# Designing an antibody Fv against thioredoxin

The target is thioredoxin from Nonlabens: MSKFGELINTEKPVLLSFFTEWNEESQSMQDILKNVAATLGDQAKVIKINVDKNVELSNALRIKTLPTFILYKSGEMMWRQSGIQDGNALVTLLQQYS

The starting Fv, numbered sequentially along each chain, with H: and L: marking its heavy and light residues: VH: QVQLKESGPGLVAPSQSLSITCTVSGFSLTSYHVHWVRQPPGKGLEWLGVIFRRGKTYYNSALMSRLSINRDNSKSQVFLKLNSLQTDDTAIYYCARTLGRDSGEMAYWGQGTLVTVSA VL: DIQMTQSPASLSASVGETVTITCRASENIGRILAWYQHKQGKSPQLLVYNANTLAEGVPSRFSGSGSGTQFSLKINSLQPEDFGSYYCQHPGPSSNTFGGGTKLEIK

Predicted complex (target, then binder):
Amino acid sequence: MSKFGELINTEKPVLLSFFTEWNEESQSMQDILKNVAATLGDQAKVIKINVDKNVELSNALRIKTLPTFILYKSGEMMWRQSGIQDGNALVTLLQQYS
Amino acid sequence: QVQLKESGPGLVAPSQSLSITCTVSGFSLTSYHVHWVRQPPGKGLEWLGVIFRRGKTYYNSALMSRLSINRDNSKSQVFLKLNSLQTDDTAIYYCARTLGRDSGEMAYWGQGTLVTVSA
Amino acid sequence: DIQMTQSPASLSASVGETVTITCRASENIGRILAWYQHKQGKSPQLLVYNANTLAEGVPSRFSGSGSGTQFSLKINSLQPEDFGSYYCQHPGPSSNTFGGGTKLEIK
Repeated sequence: MSKFGELINTEKPVLLSFFTEWNEESQSMQDILKNVAATLGDQAKVIKINVDKNVELSNALRIKTLPTFILYKSGEMMWRQSGIQDGNALVTLLQQYS
Repeated sequence: QVQLKESGPGLVAPSQSLSITCTVSGFSLTSYHVHWVRQPPGKGLEWLGVIFRRGKTYYNSALMSRLSINRDNSKSQVFLKLNSLQTDDTAIYYCARTLGRDSGEMAYWGQGTLVTVSA
Repeated sequence: DIQMTQSPASLSASVGETVTITCRASENIGRILAWYQHKQGKSPQLLVYNANTLAEGVPSRFSGSGSGTQFSLKINSLQPEDFGSYYCQHPGPSSNTFGGGTKLEIK
């Protein structure tokens, strides 16, 4: 099983957040995502993926705009959205799949 | 046609401050990042810092206590200020624009301006 | 801070030869590496970005390769206009470092 497969193949929800150091919009999400992770604790995983260091994965998932968020549960993509997201909306979404 | 042009003081005394203006044309400062780079005589290129298209700045950690980058978007100008000059701050100073809106490579360069720090 | 170690520091070669310049990063930088040419009296010029993508207008005799910590710039069939200095650079906003440079002299 690949490292990515192991990452998303869990019963708790996993939120992936795609970013680059050069994209200001995705950088603006960093503190918001820390708060989302702190609020949810062990109920969910929030994982940031640097597109520039994960080019093959990002291409396979067709990451076109930043930021992009993908929610996985048990290896299955449950939700995907591009653009800046509200932190409270992300908490609610992840609780729905917990 | 993307153009950048540096304008600086030429000769400056030690302990004073350096101010260099980069005037740009052919693009908006709110659309691309702009870098500052210098080359001391007989030495290699040294990155100084960058101002992002939305205005956030990053600096070379060795210089950040003395260095600031600001801009005036309406005048298409980026400003470099370096305080507490020493003779080893003598260099050709360049400004450069990135290739893409959210990339870091420096694709368009000014002609450079020589600044000499001497008593 | 990421250190960029470039070699050789200087190189002499004849027109028509193939030369290779190398760059090593102190940590994994993926493919986030650029190469520049800097001729005396001129501004630096971007040659390669993202390790292996040629910038517009750069002759196809230039090529970049590598990922992670090891990178190379290759110049096939060296021309008189290729002499000058070459720099690798990791363009990271929090750790933006040039290599020490390679002076290429045509013999």

Every structure and outcome here is a computed prediction, and none has been measured.

## The light chain and CDR-H2 around Trp22

The first variant swaps L:proline 93 to methionine in CDR-L3, where the proline rests against the target's Glu21 and Trp22. Prediction places it level with the starting design, which remains the template, the best design so far and the base for each new variant. Methionine covers the same two residues, so its length apparently adds little.

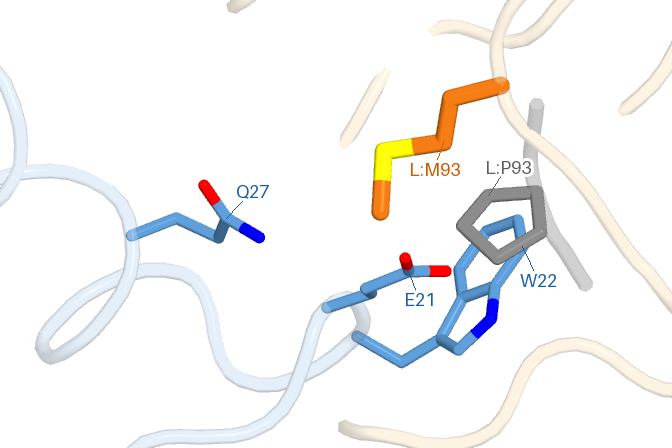
The swap of L:Pro93 to methionine beside Glu21, Trp22 and Gln27, with the old side chain gray, the new orange and target residues blue. Each close-up shows one of several predicted models, with close polar atoms joined by dashes; the text counts only contacts that most of the models share.

The next variant pairs H:arginine 54 to lysine with L:glycine 92 to leucine. The CDR-H2 arginine contacts target Glu24 and forms a salt bridge with Glu25, while the glycine grazes Glu21 and Trp22. The predicted effect is to leave binding as it is. Lysine keeps the bridge, and leucine gains packing on Glu21 without evident net benefit.

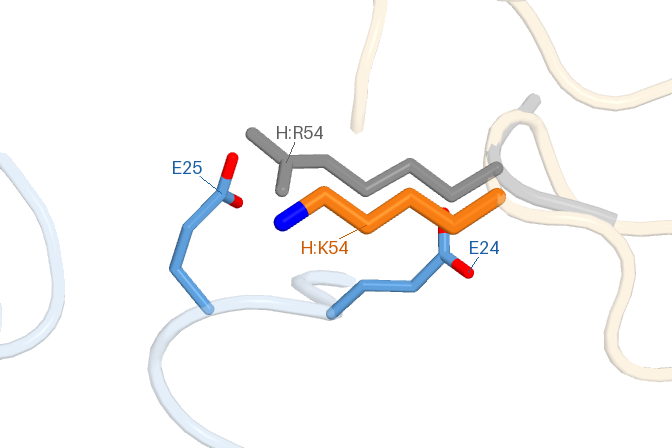
The swap of H:Arg54 to lysine near target Glu24 and Glu25.

Now H:phenylalanine 52 to tryptophan accompanies L:proline 91 to lysine. The phenylalanine lies against target Trp22 and Glu24, and the proline's backbone hydrogen-bonds to Trp22. It would seem that the pair leaves predicted affinity far lower. No reliable pose emerges, so contacts cannot explain the loss, though added bulk or charge around Trp22 is a plausible cause.

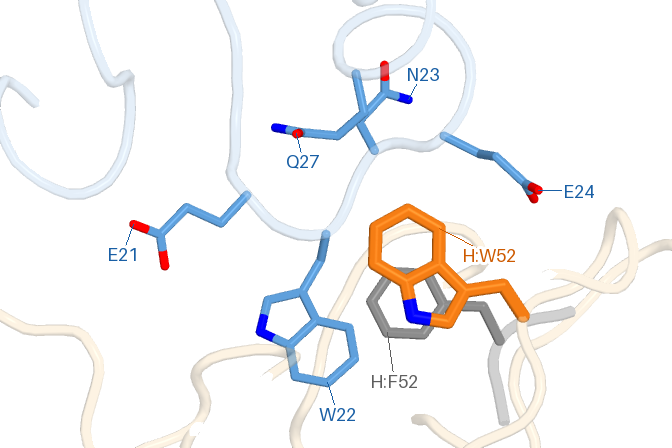
The swap of H:Phe52 to tryptophan near target Glu21, Trp22 and Glu24.

A single swap follows, L:glycine 92 to arginine, where the glycine only brushes target Glu21 and Trp22. With arginine in place, the target is predicted to be engaged better, and this variant becomes the template. The long, positive side chain forms a salt bridge with Glu21, which plausibly helps in this particular setting.

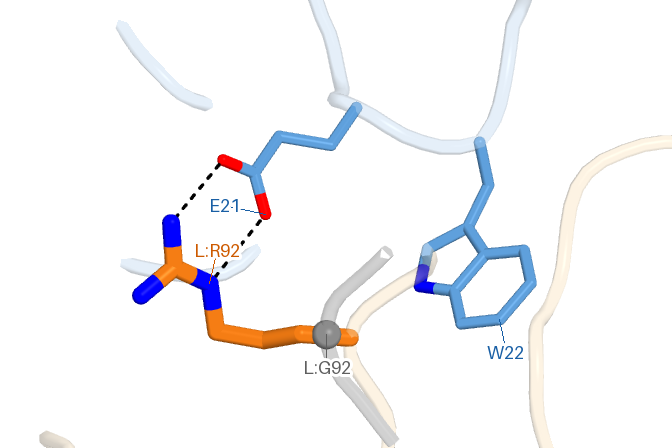
The swap of L:Gly92 to arginine near target Glu21 and Trp22.

## CDR-H2, CDR-L1 and the target's helices

The swaps H:glycine 55 to alanine and L:arginine 31 to serine alter residues that skim target Glu24 and Glu56, respectively. The modelled interaction is essentially unaffected, and the template stays. Alanine remains marginal and serine makes no lasting contact, suggesting that neither position contributes much at this stage.

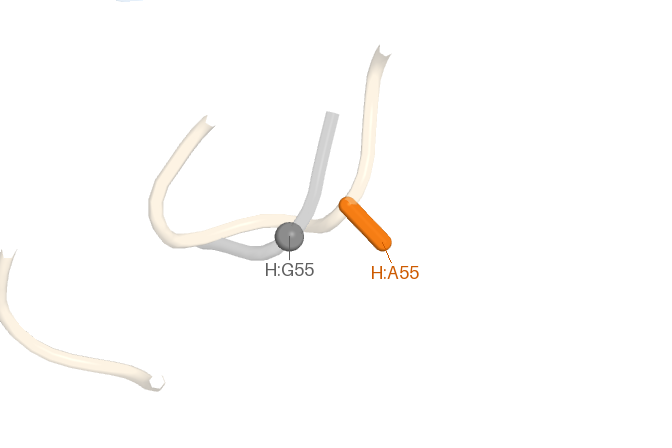
The swap of H:Gly55 to alanine, with no target residue close enough to draw.

Next, H:glycine 55 to alanine is combined with H:phenylalanine 52 to tyrosine, adding a hydroxyl to the ring that meets target Trp22 and Glu24. This variant is expected to bind far less strongly. Tyrosine keeps both contacts and even hydrogen-bonds to the backbone of Glu21, so the contacts offer no clear explanation. Because the alanine is tolerated in the previous pair, suspicion falls on the hydroxyl, which may be costly to bury.

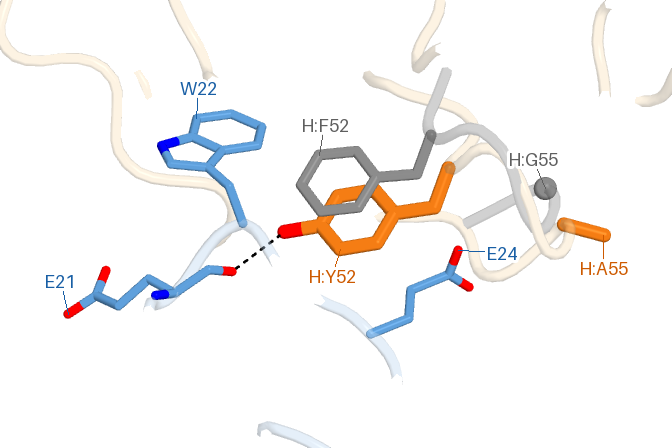
The swaps of H:Phe52 to tyrosine and H:Gly55 to alanine near target Glu21, Trp22 and Glu24.

Another variant joins H:arginine 53 to lysine with H:aspartate 102 to asparagine. The arginine forms a salt bridge with target Glu25, and the CDR-H3 aspartate hydrogen-bonds to Asn23 while sitting near Glu25's like charge. Prediction places the pair below the template. Lysine loses the bridge, and asparagine touches Asn23 without the hydrogen bond. Together these losses probably outweigh any relief from repulsion.

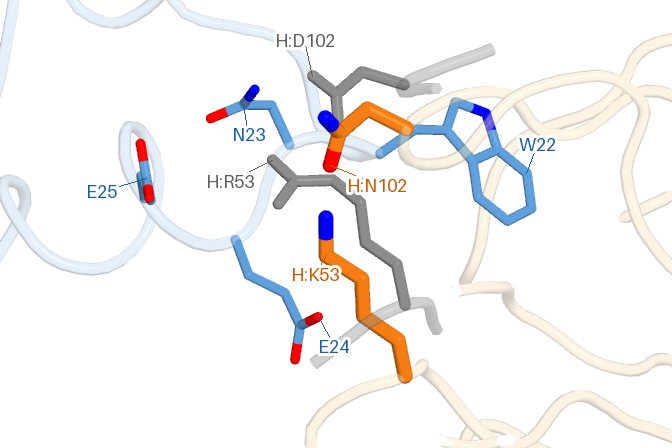
The swaps of H:Arg53 to lysine and H:Asp102 to asparagine near target Asn23, Glu24 and Glu25.

Consider H:arginine 54 to leucine together with L:glycine 30 to tyrosine. The arginine contacts target Glu24 and pairs with Glu25, whereas the CDR-L1 glycine has no stable partner. The computed effect is to strengthen binding, and both swaps enter the template. Leucine gives up the salt bridge but keeps the packing and backbone hydrogen bond at Glu24, while tyrosine settles against target Lys53. An aromatic ring suits lysine's hydrocarbon stem, though the gain cannot be assigned to either swap alone.

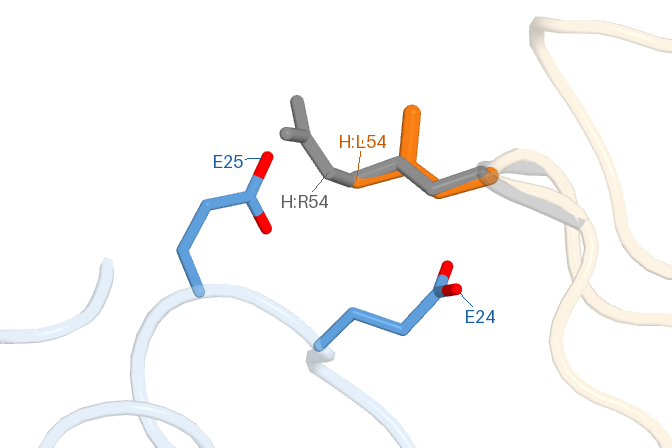
The swap of H:Arg54 to leucine near target Glu24 and Glu25.

## Both chains at the Glu21 and Trp22 loop

In CDR-H3, H:serine 103 to threonine adds a methyl group to a residue just within reach of target Trp22. It would seem that predicted affinity stays where it was, and serine is kept. Threonine is equally peripheral, so its methyl probably finds nothing useful to cover.

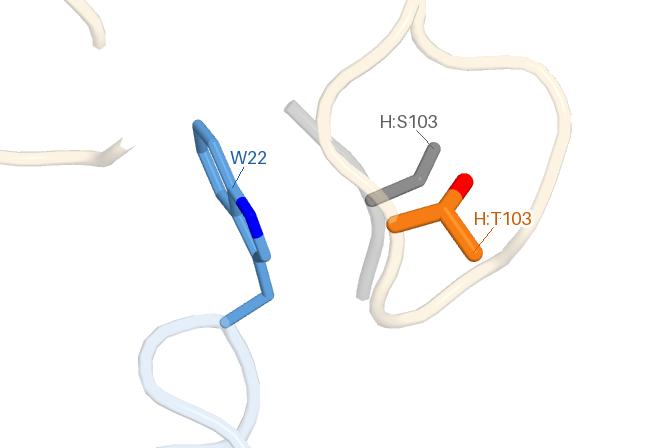
The swap of H:Ser103 to threonine near target Trp22.

In CDR-H1, H:histidine 33 to glycine removes a ring that lies against target Trp22 and hydrogen-bonds to its backbone. With glycine in place, the target is predicted to be engaged far worse than by the template. The complex can no longer be placed with confidence, which suggests that the histidine helps anchor it.

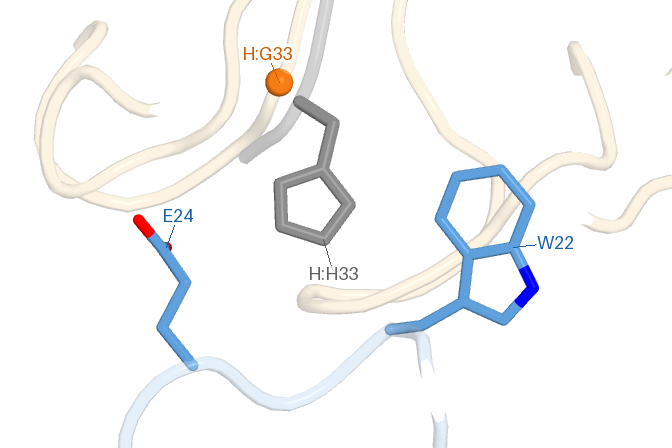
The swap of H:His33 to glycine, laid onto the earlier design's pose near target Trp22 and Glu24.

The following variant combines H:histidine 33 to phenylalanine with L:arginine 92 to tyrosine, changing that same Trp22 contact and the salt bridge to target Glu21. The modelled interaction suffers. Phenylalanine still meets Trp22 but cannot supply the hydrogen bond, while tyrosine trades the bridge for packing and a hydrogen bond to Glu21. Loss of histidine's polar contact is a reasonable explanation, although the swaps are not separated.

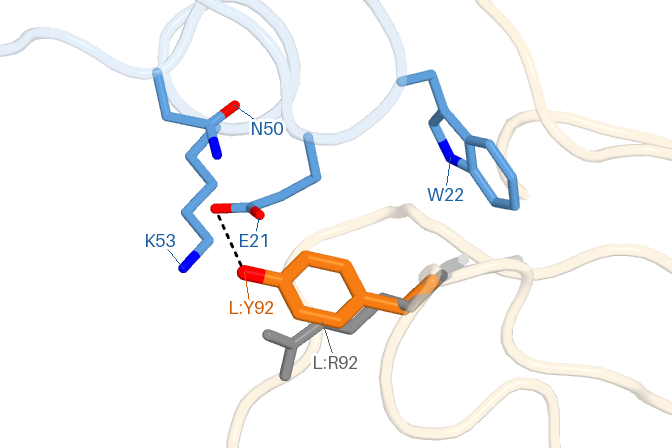
The swap of L:Arg92 to tyrosine near target Glu21, Trp22, Asn50 and Lys53.

On its own, L:arginine 92 to glycine removes the charged partner of target Glu21 and restores the starting residue. This variant is expected to bind about as strongly, so the template keeps arginine. Glycine scarcely reaches Glu21 or Trp22. The bridge that appears helpful earlier thus seems dispensable once H:Leu54 and L:Tyr30 are present.

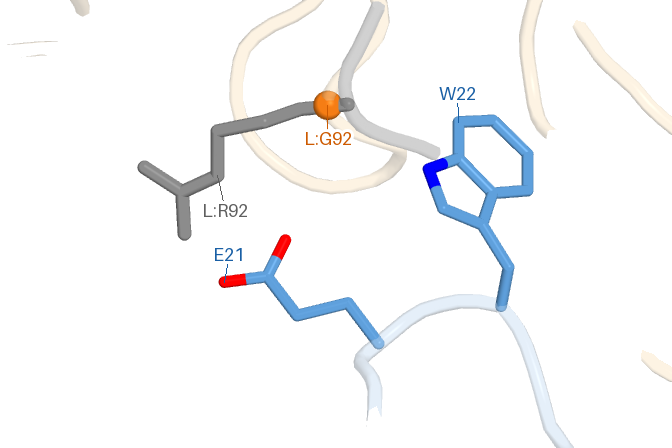
The swap of L:Arg92 to glycine near target Glu21 and Trp22.

Next door, L:proline 91 to leucine changes the residue whose backbone hydrogen-bonds to target Trp22. Prediction places it level with the template, which is retained. Leucine makes the same bond, presumably because a main-chain contact does not require the proline ring.

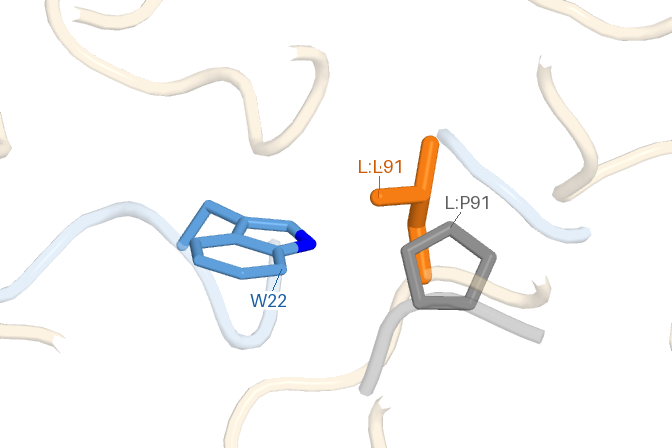
The swap of L:Pro91 to leucine near target Trp22.

Further along CDR-L3, L:proline 93 to tyrosine comes with L:asparagine 96 to serine. The proline sits against target Glu21 and Trp22, and the asparagine lightly touches Trp22. Their predicted effect is to weaken binding. Tyrosine keeps both of proline's partners and serine loses only a faint contact, so the contacts leave this result largely unexplained.

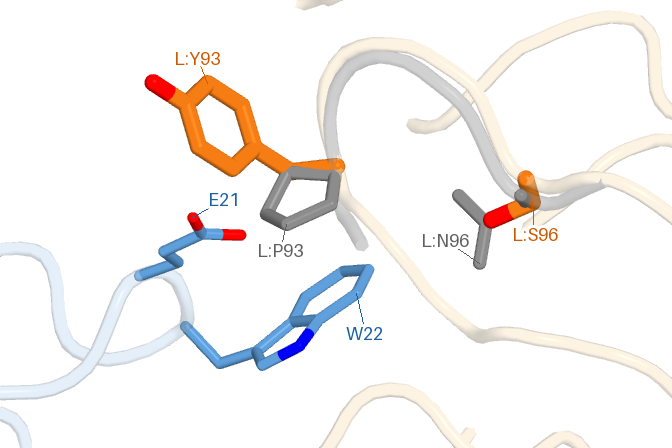
The swaps of L:Pro93 to tyrosine and L:Asn96 to serine near target Glu21 and Trp22.

Two earlier swaps now appear together, L:proline 91 to leucine and L:arginine 92 to glycine. The old residues supply the backbone bond to target Trp22 and the bridge to Glu21. It would seem that the pair leaves predicted affinity higher, and it becomes the template. The backbone bond persists and the bridge disappears, which does not explain a gain. Since each swap is neutral alone, they may jointly let the loop adopt a more favorable shape.

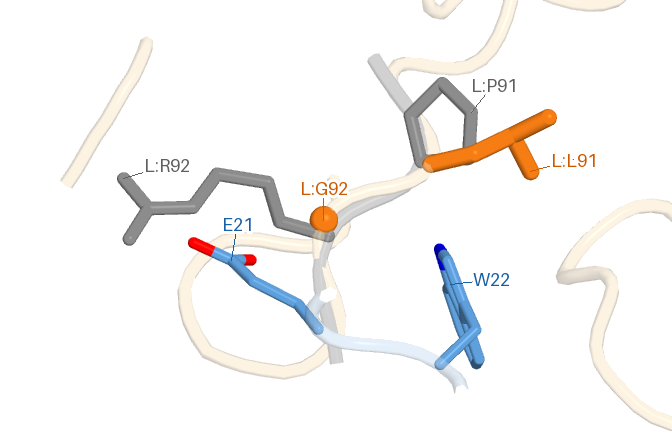
The swaps of L:Pro91 to leucine and L:Arg92 to glycine near target Glu21 and Trp22.

## The flanks at Lys53, Glu24 and Glu25

Back in CDR-L1, L:tyrosine 30 to glutamine replaces the ring lying against target Lys53. With glutamine in place, the target is predicted to be engaged worse. Glutamine still reaches Lys53, so the broad, rigid face of tyrosine probably offers better packing than a flexible amide side chain.

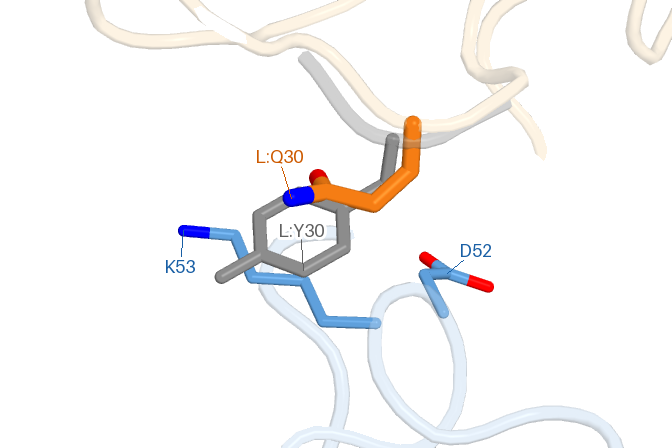
The swap of L:Tyr30 to glutamine near target Asp52 and Lys53.

In CDR-H2, H:arginine 53 to leucine alters a residue that now makes a backbone hydrogen bond to target Glu24 as well as its bridge to Glu25. The computed interaction suffers. Leucine keeps the backbone bond, but the bridge is gone, as is the backbone bond from H:Gly55 to Glu24. Arginine may therefore both complement the target's charge and steady the loop.

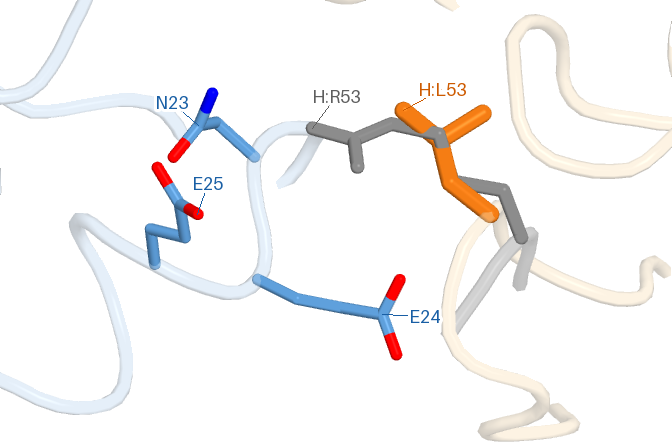
The swap of H:Arg53 to leucine near target Asn23, Glu24 and Glu25.

Another pair is H:leucine 54 to phenylalanine with H:serine 103 to aspartate. The leucine rests on target Glu24 and Glu25, and the serine grazes Trp22. This variant is expected to bind less strongly. Both new residues keep the old contacts, but H:Arg53, H:Gly55 and H:Lys56 lose their backbone bonds to Glu24. The larger ring may displace the loop, or the added negative charge may disfavor this acidic site.

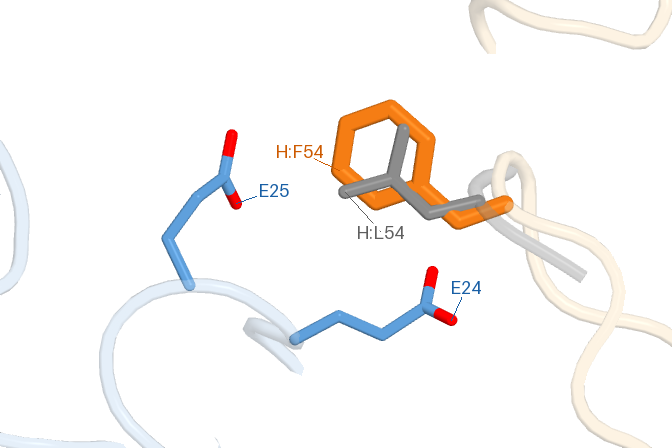
The swap of H:Leu54 to phenylalanine near target Glu24 and Glu25.

## The interface as a whole

The best design carries H:Leu54, L:Tyr30 and L:Leu91, with L:Gly92 restored. It has a confidently modelled interface and is predicted to bind far better than the starting Fv.

Its sequence is: VH: QVQLKESGPGLVAPSQSLSITCTVSGFSLTSYHVHWVRQPPGKGLEWLGVIFRLGKTYYNSALMSRLSINRDNSKSQVFLKLNSLQTDDTAIYYCARTLGRDSGEMAYWGQGTLVTVSA VL: DIQMTQSPASLSASVGETVTITCRASENIYRILAWYQHKQGKSPQLLVYNANTLAEGVPSRFSGSGSGTQFSLKINSLQPEDFGSYYCQHLGPSSNTFGGGTKLEIK

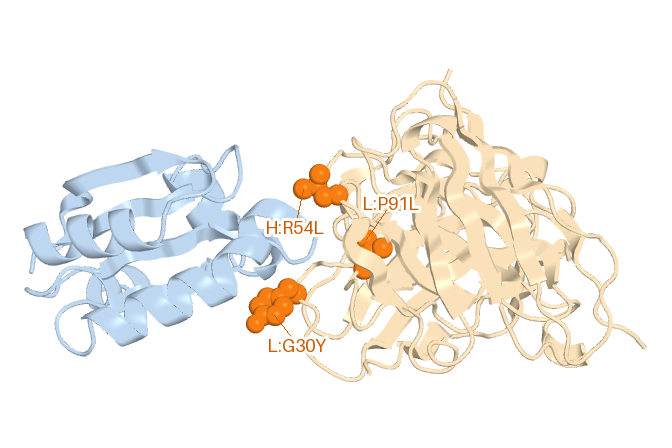
The whole final complex, with the target pale blue, the binder pale orange and side chains that differ from the start as orange spheres.

The predictions favor a binder that surrounds target Trp22 with closely fitted rings. H:His33 provides both packing and a hydrogen bond, H:Phe52 provides a nonpolar face, and H:His35, which is never varied, adds packing. CDR-L3 does best with L:Leu91 and L:Gly92 together, followed by L:Pro93. A salt bridge to target Glu21 is optional, and its value depends on the surrounding sequence.

At the target's acidic Glu24 and Glu25, the favored arrangement is a long, positive H:Arg53, a moderately sized H:Leu54 and a CDR-H2 backbone positioned to hydrogen-bond to Glu24. H:Asp102 supplies a hydrogen bond to target Asn23. On the other flank, aromatic L:Tyr30 suits target Lys53, while L:Ile32 meets Asp52 and L:Arg31 pairs with Glu56.

The predictions argue against removing the side chain of H:His33 or replacing H:Arg53 or L:Tyr30. On the weaker evidence of paired swaps, they also discourage enlarging H:Phe52 or putting aromatic rings in place of H:Leu54 and L:Pro93.